# Designing a minibinder for an Archease domain-containing protein

The target is an Archease domain-containing protein from Chloroflexota.

Target sequence: MNGYKEVEHTADIALQVWAEDFYTLLRKAAEGLYALMGVKLATASTLQRLFTLPQGSKETILVDFLTELLFLVEEDGLFLSGFCFDASQDAISVRSTGEKILTLSREIKAVTFHNLHVETTDQGFSTTITFDV

Starting minibinder: NYEERRIKFFKDKGLENAQEMNEELQELLDEIMEKSDDEEIVEELREKFEILEEKVEELVENKDSVTLEELRDYNDKAQDLKDKMREELEKLQ

The predicted pose of the binder on its target:
């Protein structure tokens, strides 16, 4: 089963994410991040976005992936979805659909490594991600 | 230019995360030192942490020239050490 859930925290906000495989974990993490930000989309045309993630630990890839999403929100006002991942020895190529954001209800400043551990479970992967707000 | 702004964004967040990771590793090491009677494993973990601690100081001191590759290398090594520390703490339960 795949999903995400916000975990209440006193000073920061956390997101619990679980999925059957790692790339689905990334997709659910992205969906959860945008939900935490309260994204509302503009009625505009879509575009394609392409970027790469260096290979590394699952935690590092996850942080790099979500940091890229935060950058695109801040720099381009873009919401990404429909992720396609294509891995090579050195990198993961990511293709996605981009849509312009109309509004956000919450600012998220950073994805952190705080207590970050991507656990392998009988049903796939699970992690809790802490964001600096 | 766009790519320069992206590198700066990642670098600024990466430096903050490295300092926070250093604090977390110190906390894990302190707990292991308190609970473990195995002097060899404690010394091994402490030596590995000291190398990473010195690396973070270097990254911060040279922040204008730090590369994303250097930050990524630190993060991977720090995650490896963190995993080993968590394994040791699990044994001490």
């Amino acid at each position: 089963m795949n999903g995400y859930k916000e975990v209440e925290h006193t000073a920061d906000i956390a997101l619990q994410v679980w999925a059957e495989d790692f790339y689905t974990l990334l997709r659910k993490a992205a969906e959860g991040l945008y939900a935490l930000m309260g994204v509302k989309l503009a009625t505009a045309s879509t575009l394609q976005r392409l970027f790469t993630l260096p290979q590394g630990s699952k935690e590092t890839i996850l942080v790099d992936f979500l940091t890229e999403l935060l950058f695109l929100v801040e720099e381009d006002g873009l919401f990404l979805s429909g992720f396609c991942f294509d891995a090579s020895q050195d990198a993961i190529s990511v293709r996605s659909t981009g849509e312009k954001i109309l509004t956000l209800s919450r600012e998220i400043k950073a994805v952190t490594f705080h207590n970050l551990h991507v656990e392998t479970t009988d049903q796939g992967f699970s992690t809790t991600i802490t964001f600096d707000v | 230019n766009y790519e320069e702004r992206r590198i700066k964004f990642f670098k600024d967040k990466g430096l903050e995360n490295a300092q926070e990771m250093n604090e977390e590793l110190q906390e894990l090491l302190d707990e292991i030192m308190e609970k473990s009677d195995d002097e060899e494993i404690v010394e091994e973990l402490r030596e590995k942490f000291e190398i990473l601690e010195e690396k973070v100081e270097e990254l911060v001191e040279n922040k204008d020239s730090v590369t994303l590759e250097e930050l990524r290398d630190y993060n991977d090594k720090a995650q490896d050490l963190k995993d080993k520390m968590r394994e040791e703490l699990e044994k001490l339960q």

All structures and binding effects here are computed rather than measured, so they may be mistaken.

## The target's 113–117 stretch and hydrophobic helix face

How does K82E, in the binder's third helix, look for binding?

Result: Unremarkable, with predicted binding about the same. Lys82 hydrogen-bonds to the backbone of the target's Phe113 and Leu116, whereas glutamate only grazes target Asn115 and His117. Those lysine bonds appear dispensable, and the starting design remains the template for the next variant.

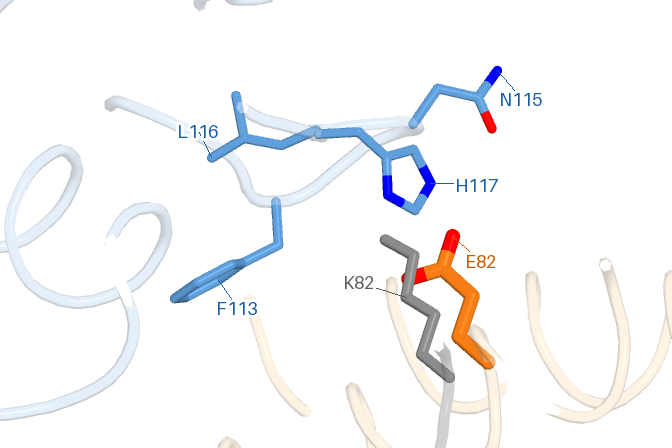
K82E beside target Phe113, Asn115, Leu116 and His117, with the old side chain in gray, the new one in orange and target residues in blue. Each close-up shows one of several predicted models, with close polar atoms joined by dashes; only those that persist from model to model count as bonds in the text.

Does F9M, in the binder's first helix, reduce its hold on the target?

Result: Yes, the modelled hold is reduced. Phe9 rests against Thr67, Leu70 and Phe71 on a target helix. Methionine keeps the leucine and phenylalanine contacts but loses Thr67. A broad, rigid ring probably covers this hydrophobic patch better than a flexible chain, so Phe9 stays.

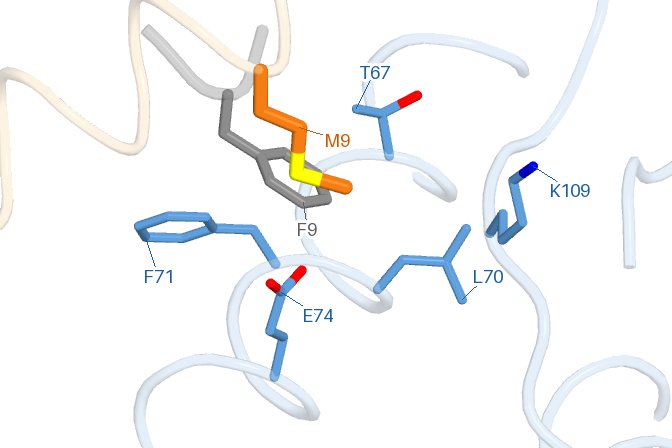
F9M with target Thr67, Leu70 and Phe71.

Would R86E hurt how the binder sticks?

Result: No, the prediction shows no real effect. Arg86, in the third helix, lies against the target's His117, and glutamate hydrogen-bonds to that histidine instead. The position seems to accept either charge, and the template is unchanged.

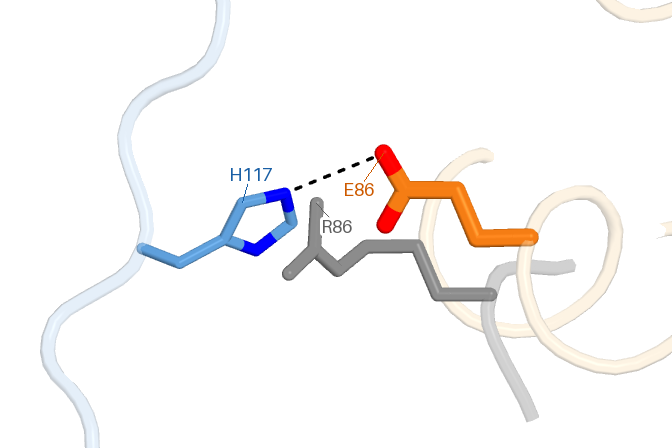
R86E next to target His117.

## Along the binder's third helix

What is the net effect of making Y2S, R72Y and Q79F together?

Result: A net gain in predicted binding. Near the start of the first helix, serine gives up Tyr2's hydrogen bonds to target Arg49 and Asp76, along with most of its packing. In the third helix, Tyr72 keeps the arginine's contact with target Pro54 and adds packing and a hydrogen bond to Asp64. Phe79 retains the glutamine's contact with target Glu59 while also reaching Phe113 and Leu116.

Burying a ring against those hydrophobic loop residues is plausibly helpful, but this variant alone cannot assign credit. All three mutations are carried into the new template.

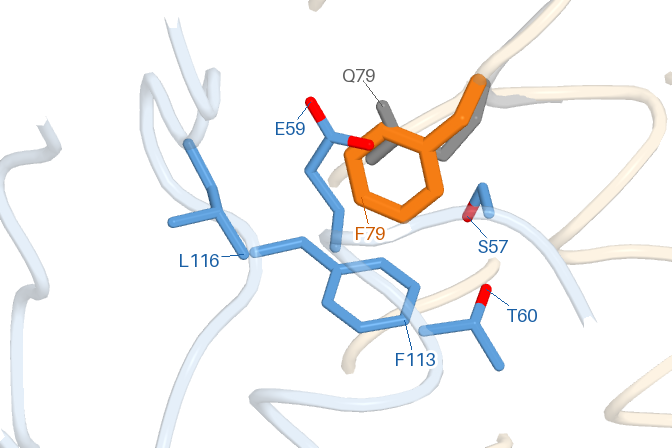
Q79F among target Glu59, Thr60, Phe113 and Leu116.

Would D83L weaken the binder's grip?

Result: Yes, it is expected to. Asp83 sits near the target's Glu59, so removing its negative charge might seem attractive. Leucine, however, only brushes target His117. An exposed hydrophobic side chain may be a poor trade, though the contacts do not clearly explain the loss. Asp83 stays.

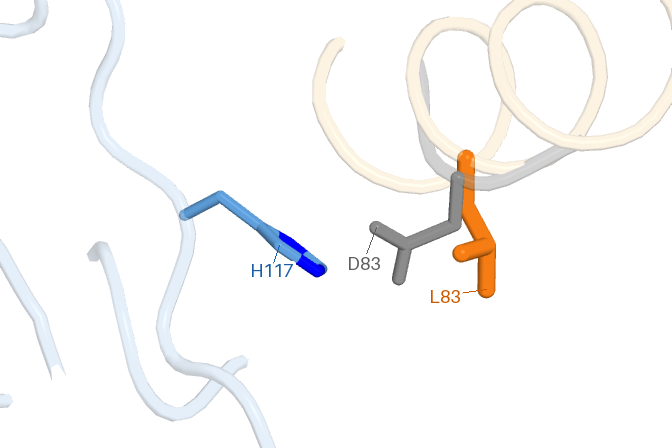
D83L near target His117.

How does binding look with Y72R, which restores the original arginine?

Result: Essentially unchanged in the model. Arginine still leans on the target's Pro54 but lacks the tyrosine's packing and hydrogen bond with Asp64. The template keeps Tyr72, although this comparison suggests that the earlier gain owes little to it.

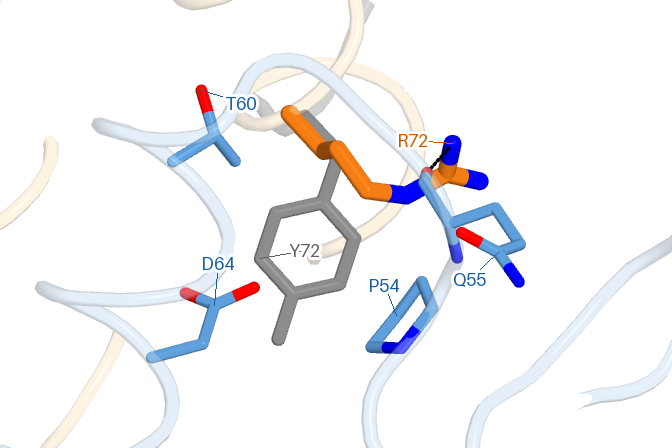
Y72R with target Pro54, Thr60 and Asp64.

Does F79L loosen the binder's hold?

Result: Yes, the predicted hold is looser. Phe79 spans the target's Glu59, Phe113 and Leu116, while leucine reaches only Phe113. Hydrophobicity alone seems insufficient here, and the ring's size and shape probably matter. Phe79 stays, and it looks like a likely contributor to the earlier gain.

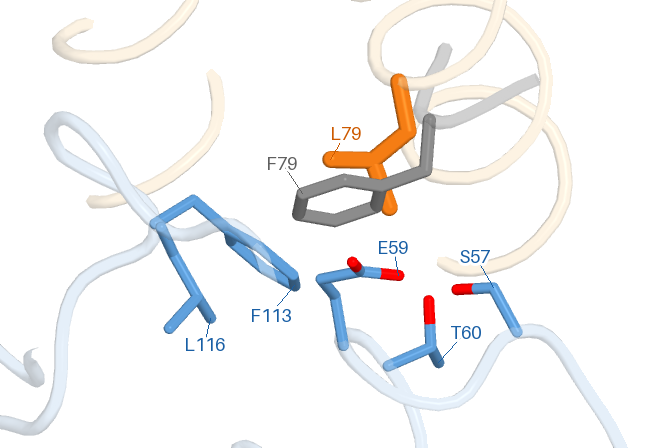
F79L with target Glu59, Phe113 and Leu116.

## The binder's first helix and contacts across the interface

Would E24G hurt binding?

Result: No, the computed binding hardly moves. In the template, Glu24 hydrogen-bonds to the target's His114 and the backbone of Asn115. Glycine makes no lasting contact, so these bonds apparently add little, perhaps because water can satisfy the same groups. The template keeps Glu24.

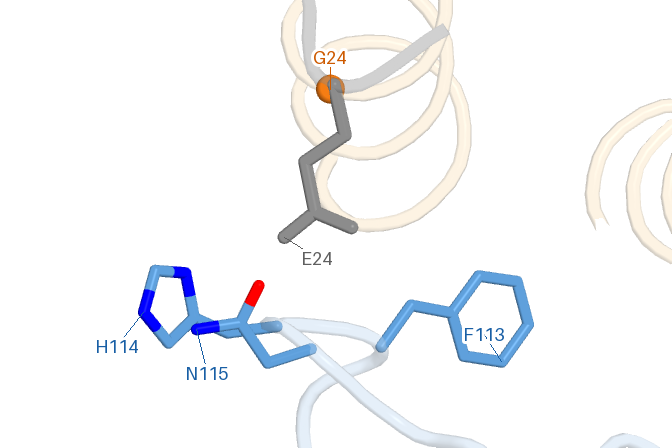
E24G beside target Phe113, His114 and Asn115.

What is the net effect of combining S2H, R5V and N17V?

Result: A large loss in predicted binding. In the template, Ser2 barely reaches the target and Arg5 forms a salt bridge with its Glu75. Asn17 hydrogen-bonds to the backbone of target Val111 and packs against Thr112 and Phe113.

Valine can supply neither polar interaction. However, the variant cannot be placed reliably on the target, so its contacts are unknown and no single mutation can be blamed. None is kept.

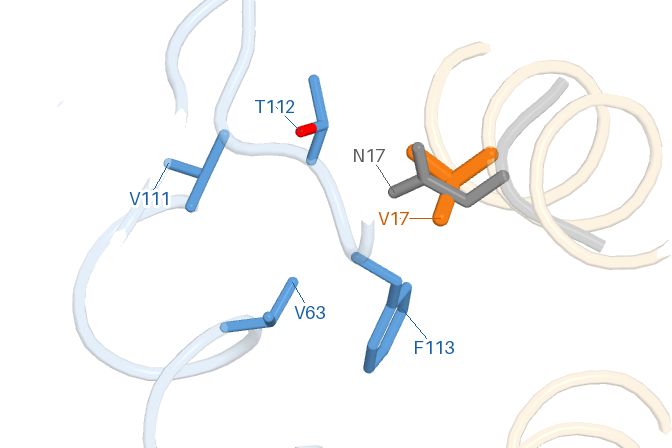
N17V with target Val111, Thr112 and Phe113.

Would R6A, F10N and D76E together hurt the binder's grip?

Result: Yes, the predicted grip is far weaker. The template's Arg6 pairs with target Glu68 and touches Phe71, while Phe10 covers target Asp64, Thr67 and Glu68. Its Asp76 hydrogen-bonds to target Thr60 and the backbone of Ser57.

The mutations remove a positive charge and a ring, and lengthen an acidic side chain. Any of these could matter, and the model finds no convincing bound arrangement to help separate them. The template stands.

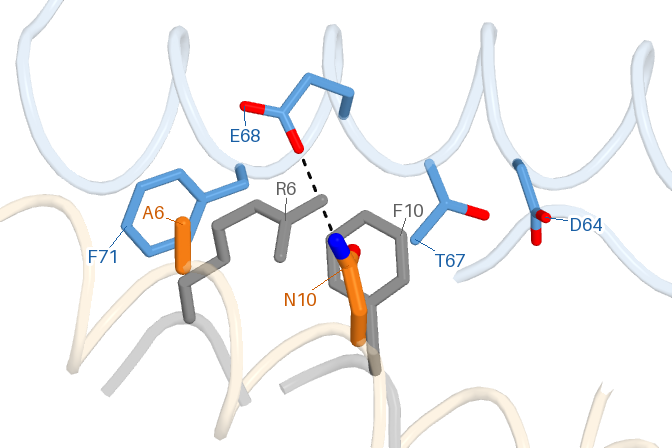
F10N and R6A with target Asp64, Thr67, Glu68 and Phe71.

How does the combination of R5Y, E24I and Y72W look?

Result: Poor, as predicted binding deteriorates. Tyr5 touches the target's Phe71 but gives up the salt bridge to Glu75. Ile24 trades hydrogen bonds for contact with target Phe113. Trp72 spreads over target Pro54, Thr60, Ile61 and Asp64, but loses the hydrogen bond to Asp64.

Positions 24 and 72 have already tolerated losing those hydrogen bonds, which makes the salt bridge a suspect, though the new side chains could carry costs of their own. The variant is set aside.

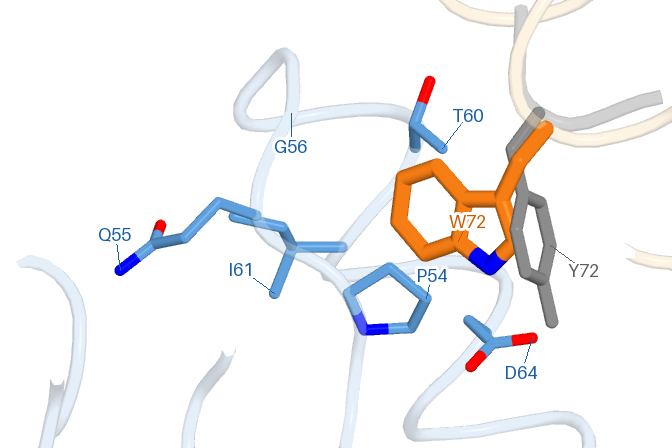
Y72W against target Pro54, Thr60, Ile61 and Asp64.

Does E24D reduce the binder's hold?

Result: No, the modelled hold is about the same. The shorter aspartate keeps the hydrogen bond to the backbone of target Asn115 and loses the one to His114. Like glycine, it suggests that little depends on Glu24's bonds. The template is unchanged.

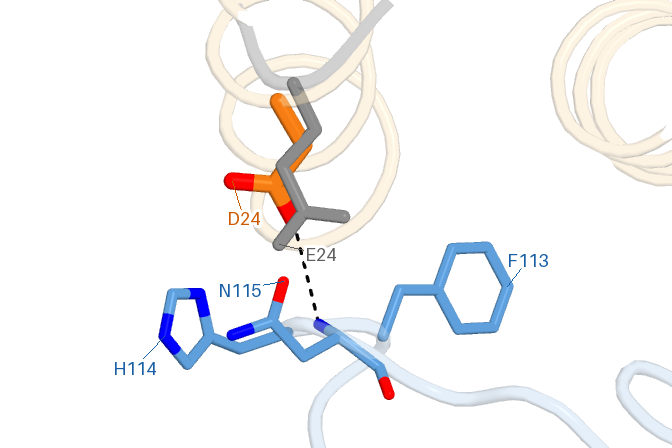
E24D beside target His114 and Asn115.

Would S2E, R5W and N75Q together hurt how the binder sticks?

Result: Yes, they are predicted to hurt badly. The binder also settles on the target differently. Glu2 finds no steady partner, and Trp5 only skims target Phe71 and Glu75, with no salt bridge. Where the third helix's Asn75 lay against target Thr60 and Phe113, glutamine meets Thr112.

The shifted placement makes individual effects hard to read, and none of the mutations is carried forward.

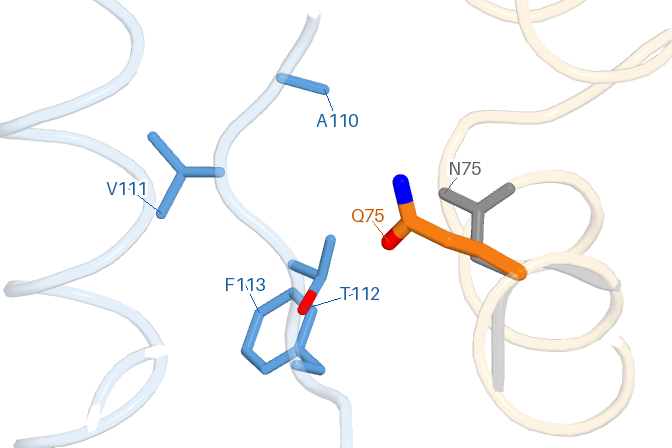
N75Q near target Thr112 and Phe113, with the old binder overlaid on the new pose.

## Polar groups on the target's helix and strand

What is the net effect of R6M?

Result: A large loss in computed binding. Methionine preserves Arg6's contact with the target's Phe71 but cannot form its salt bridge with Glu68. The binder's nearby Phe9 also slips off target Leu70.

The charge pair probably anchors this end of the first helix, and its removal may have contributed to the loss in the variant containing R6A. Arg6 stays.

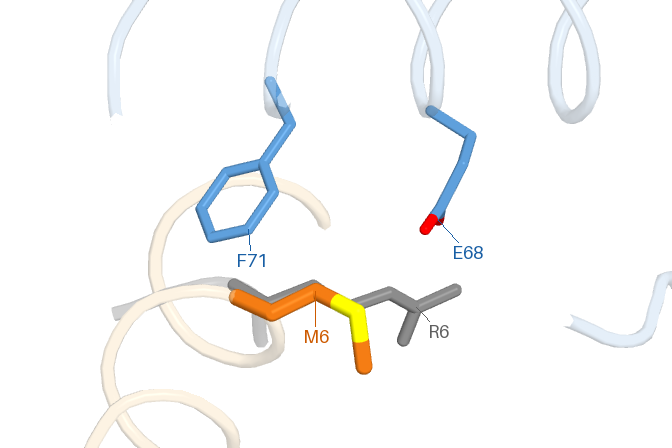
R6M with target Glu68 and Phe71.

Would N17V on its own weaken the grip?

Result: Yes, sharply, according to the prediction. Valine still touches the target's Phe113, but loses Asn17's contact with Thr112 and its hydrogen bond to the backbone of Val111.

An amide suits an exposed strand backbone, whereas valine may cover those polar groups without satisfying them. Its branched shape is also less comfortable in a helix. This mutation could account for much of the earlier loss alongside S2H and R5V, and Asn17 stays.

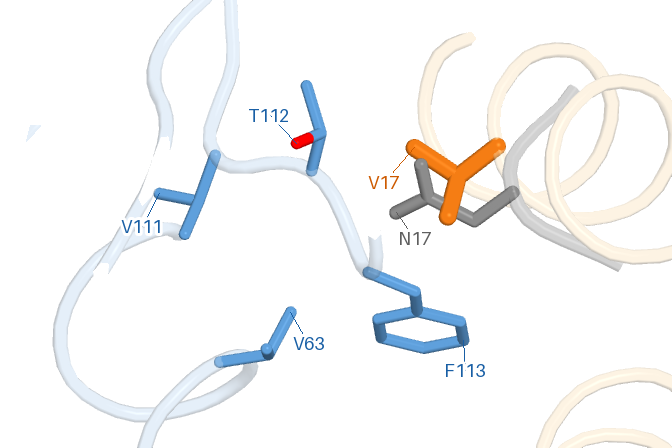
N17V against target Val111, Thr112 and Phe113.

How does F10H look for binding?

Result: Promising, with predicted binding improved. Histidine keeps the phenylalanine's packing against the target's Asp64, Thr67 and Glu68, and adds hydrogen bonds to both acids. Nearby, the binder's Arg5 gains contact with target Phe71, and its Arg6 now packs against Glu68.

A ring that can donate hydrogen bonds appears to suit this acidic patch better than a nonpolar one. His10 joins the template.

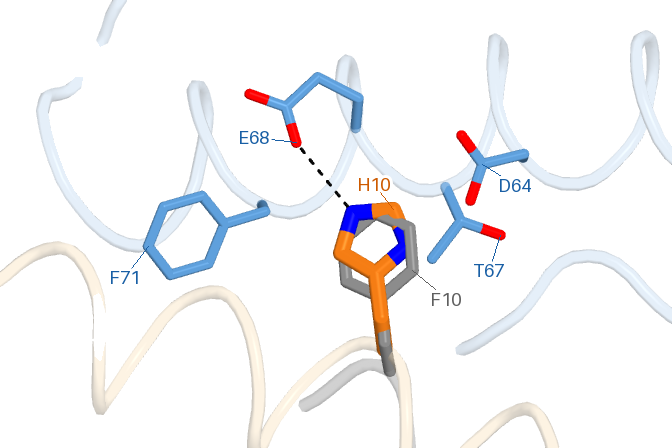
F10H with target Asp64, Thr67 and Glu68.

Does R5K reduce the binder's hold?

Result: No, the predicted hold is essentially unaffected. Like arginine, lysine lies against the target's Phe71 and Glu75 and forms a salt bridge with the latter. Either long, positively charged side chain seems adequate, and the template keeps Arg5.

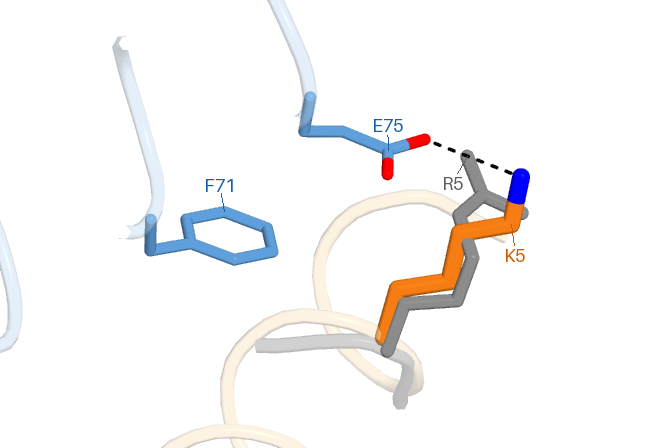
R5K with target Phe71 and Glu75.

## What this target wants from a binder

The best design carries Y2S, F10H, R72Y and Q79F. It is predicted to bind far better than the starting design, and its interface is modelled with confidence.

Final sequence: NSEERRIKFHKDKGLENAQEMNEELQELLDEIMEKSDDEEIVEELREKFEILEEKVEELVENKDSVTLEELYDYNDKAFDLKDKMREELEKLQ

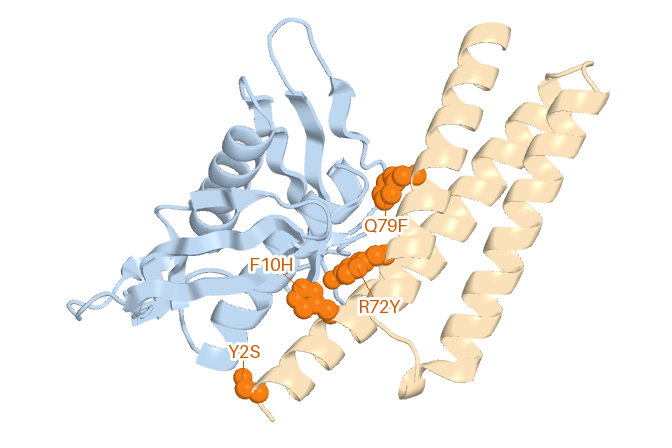
The final complex, with the target in pale blue, the binder in pale orange and side chains that differ from the start as orange spheres.

Along the target's helix, the predictions favor matching the chemistry of each patch. The binder's Phe9 covers hydrophobic Leu70 and Phe71, while its His10 offers both a ring and hydrogen bonds to acidic Asp64 and Glu68. Binder Arg6 supplies a seemingly crucial positive charge to target Glu68. At binder position 5, arginine or lysine pairs with target Glu75, although no single mutation tests the need for that charge.

Around the target's strand and loop, the predictions favor the amide of binder Asn17 against the backbone of Val111, and the full ring of binder Phe79 against Phe113 and Leu116. Binder positions 24, 72, 82 and 86 tolerate the single substitutions tried. Binder Asn75 and Asp76 also contact the target, but change only in combinations, so their individual importance is unresolved.

The predictions argue against replacing the binder's Arg6 or Asn17 with hydrophobic residues, trading the rings at positions 9 and 79 for nonaromatic chains, or placing leucine at position 83, where it finds little to pack against.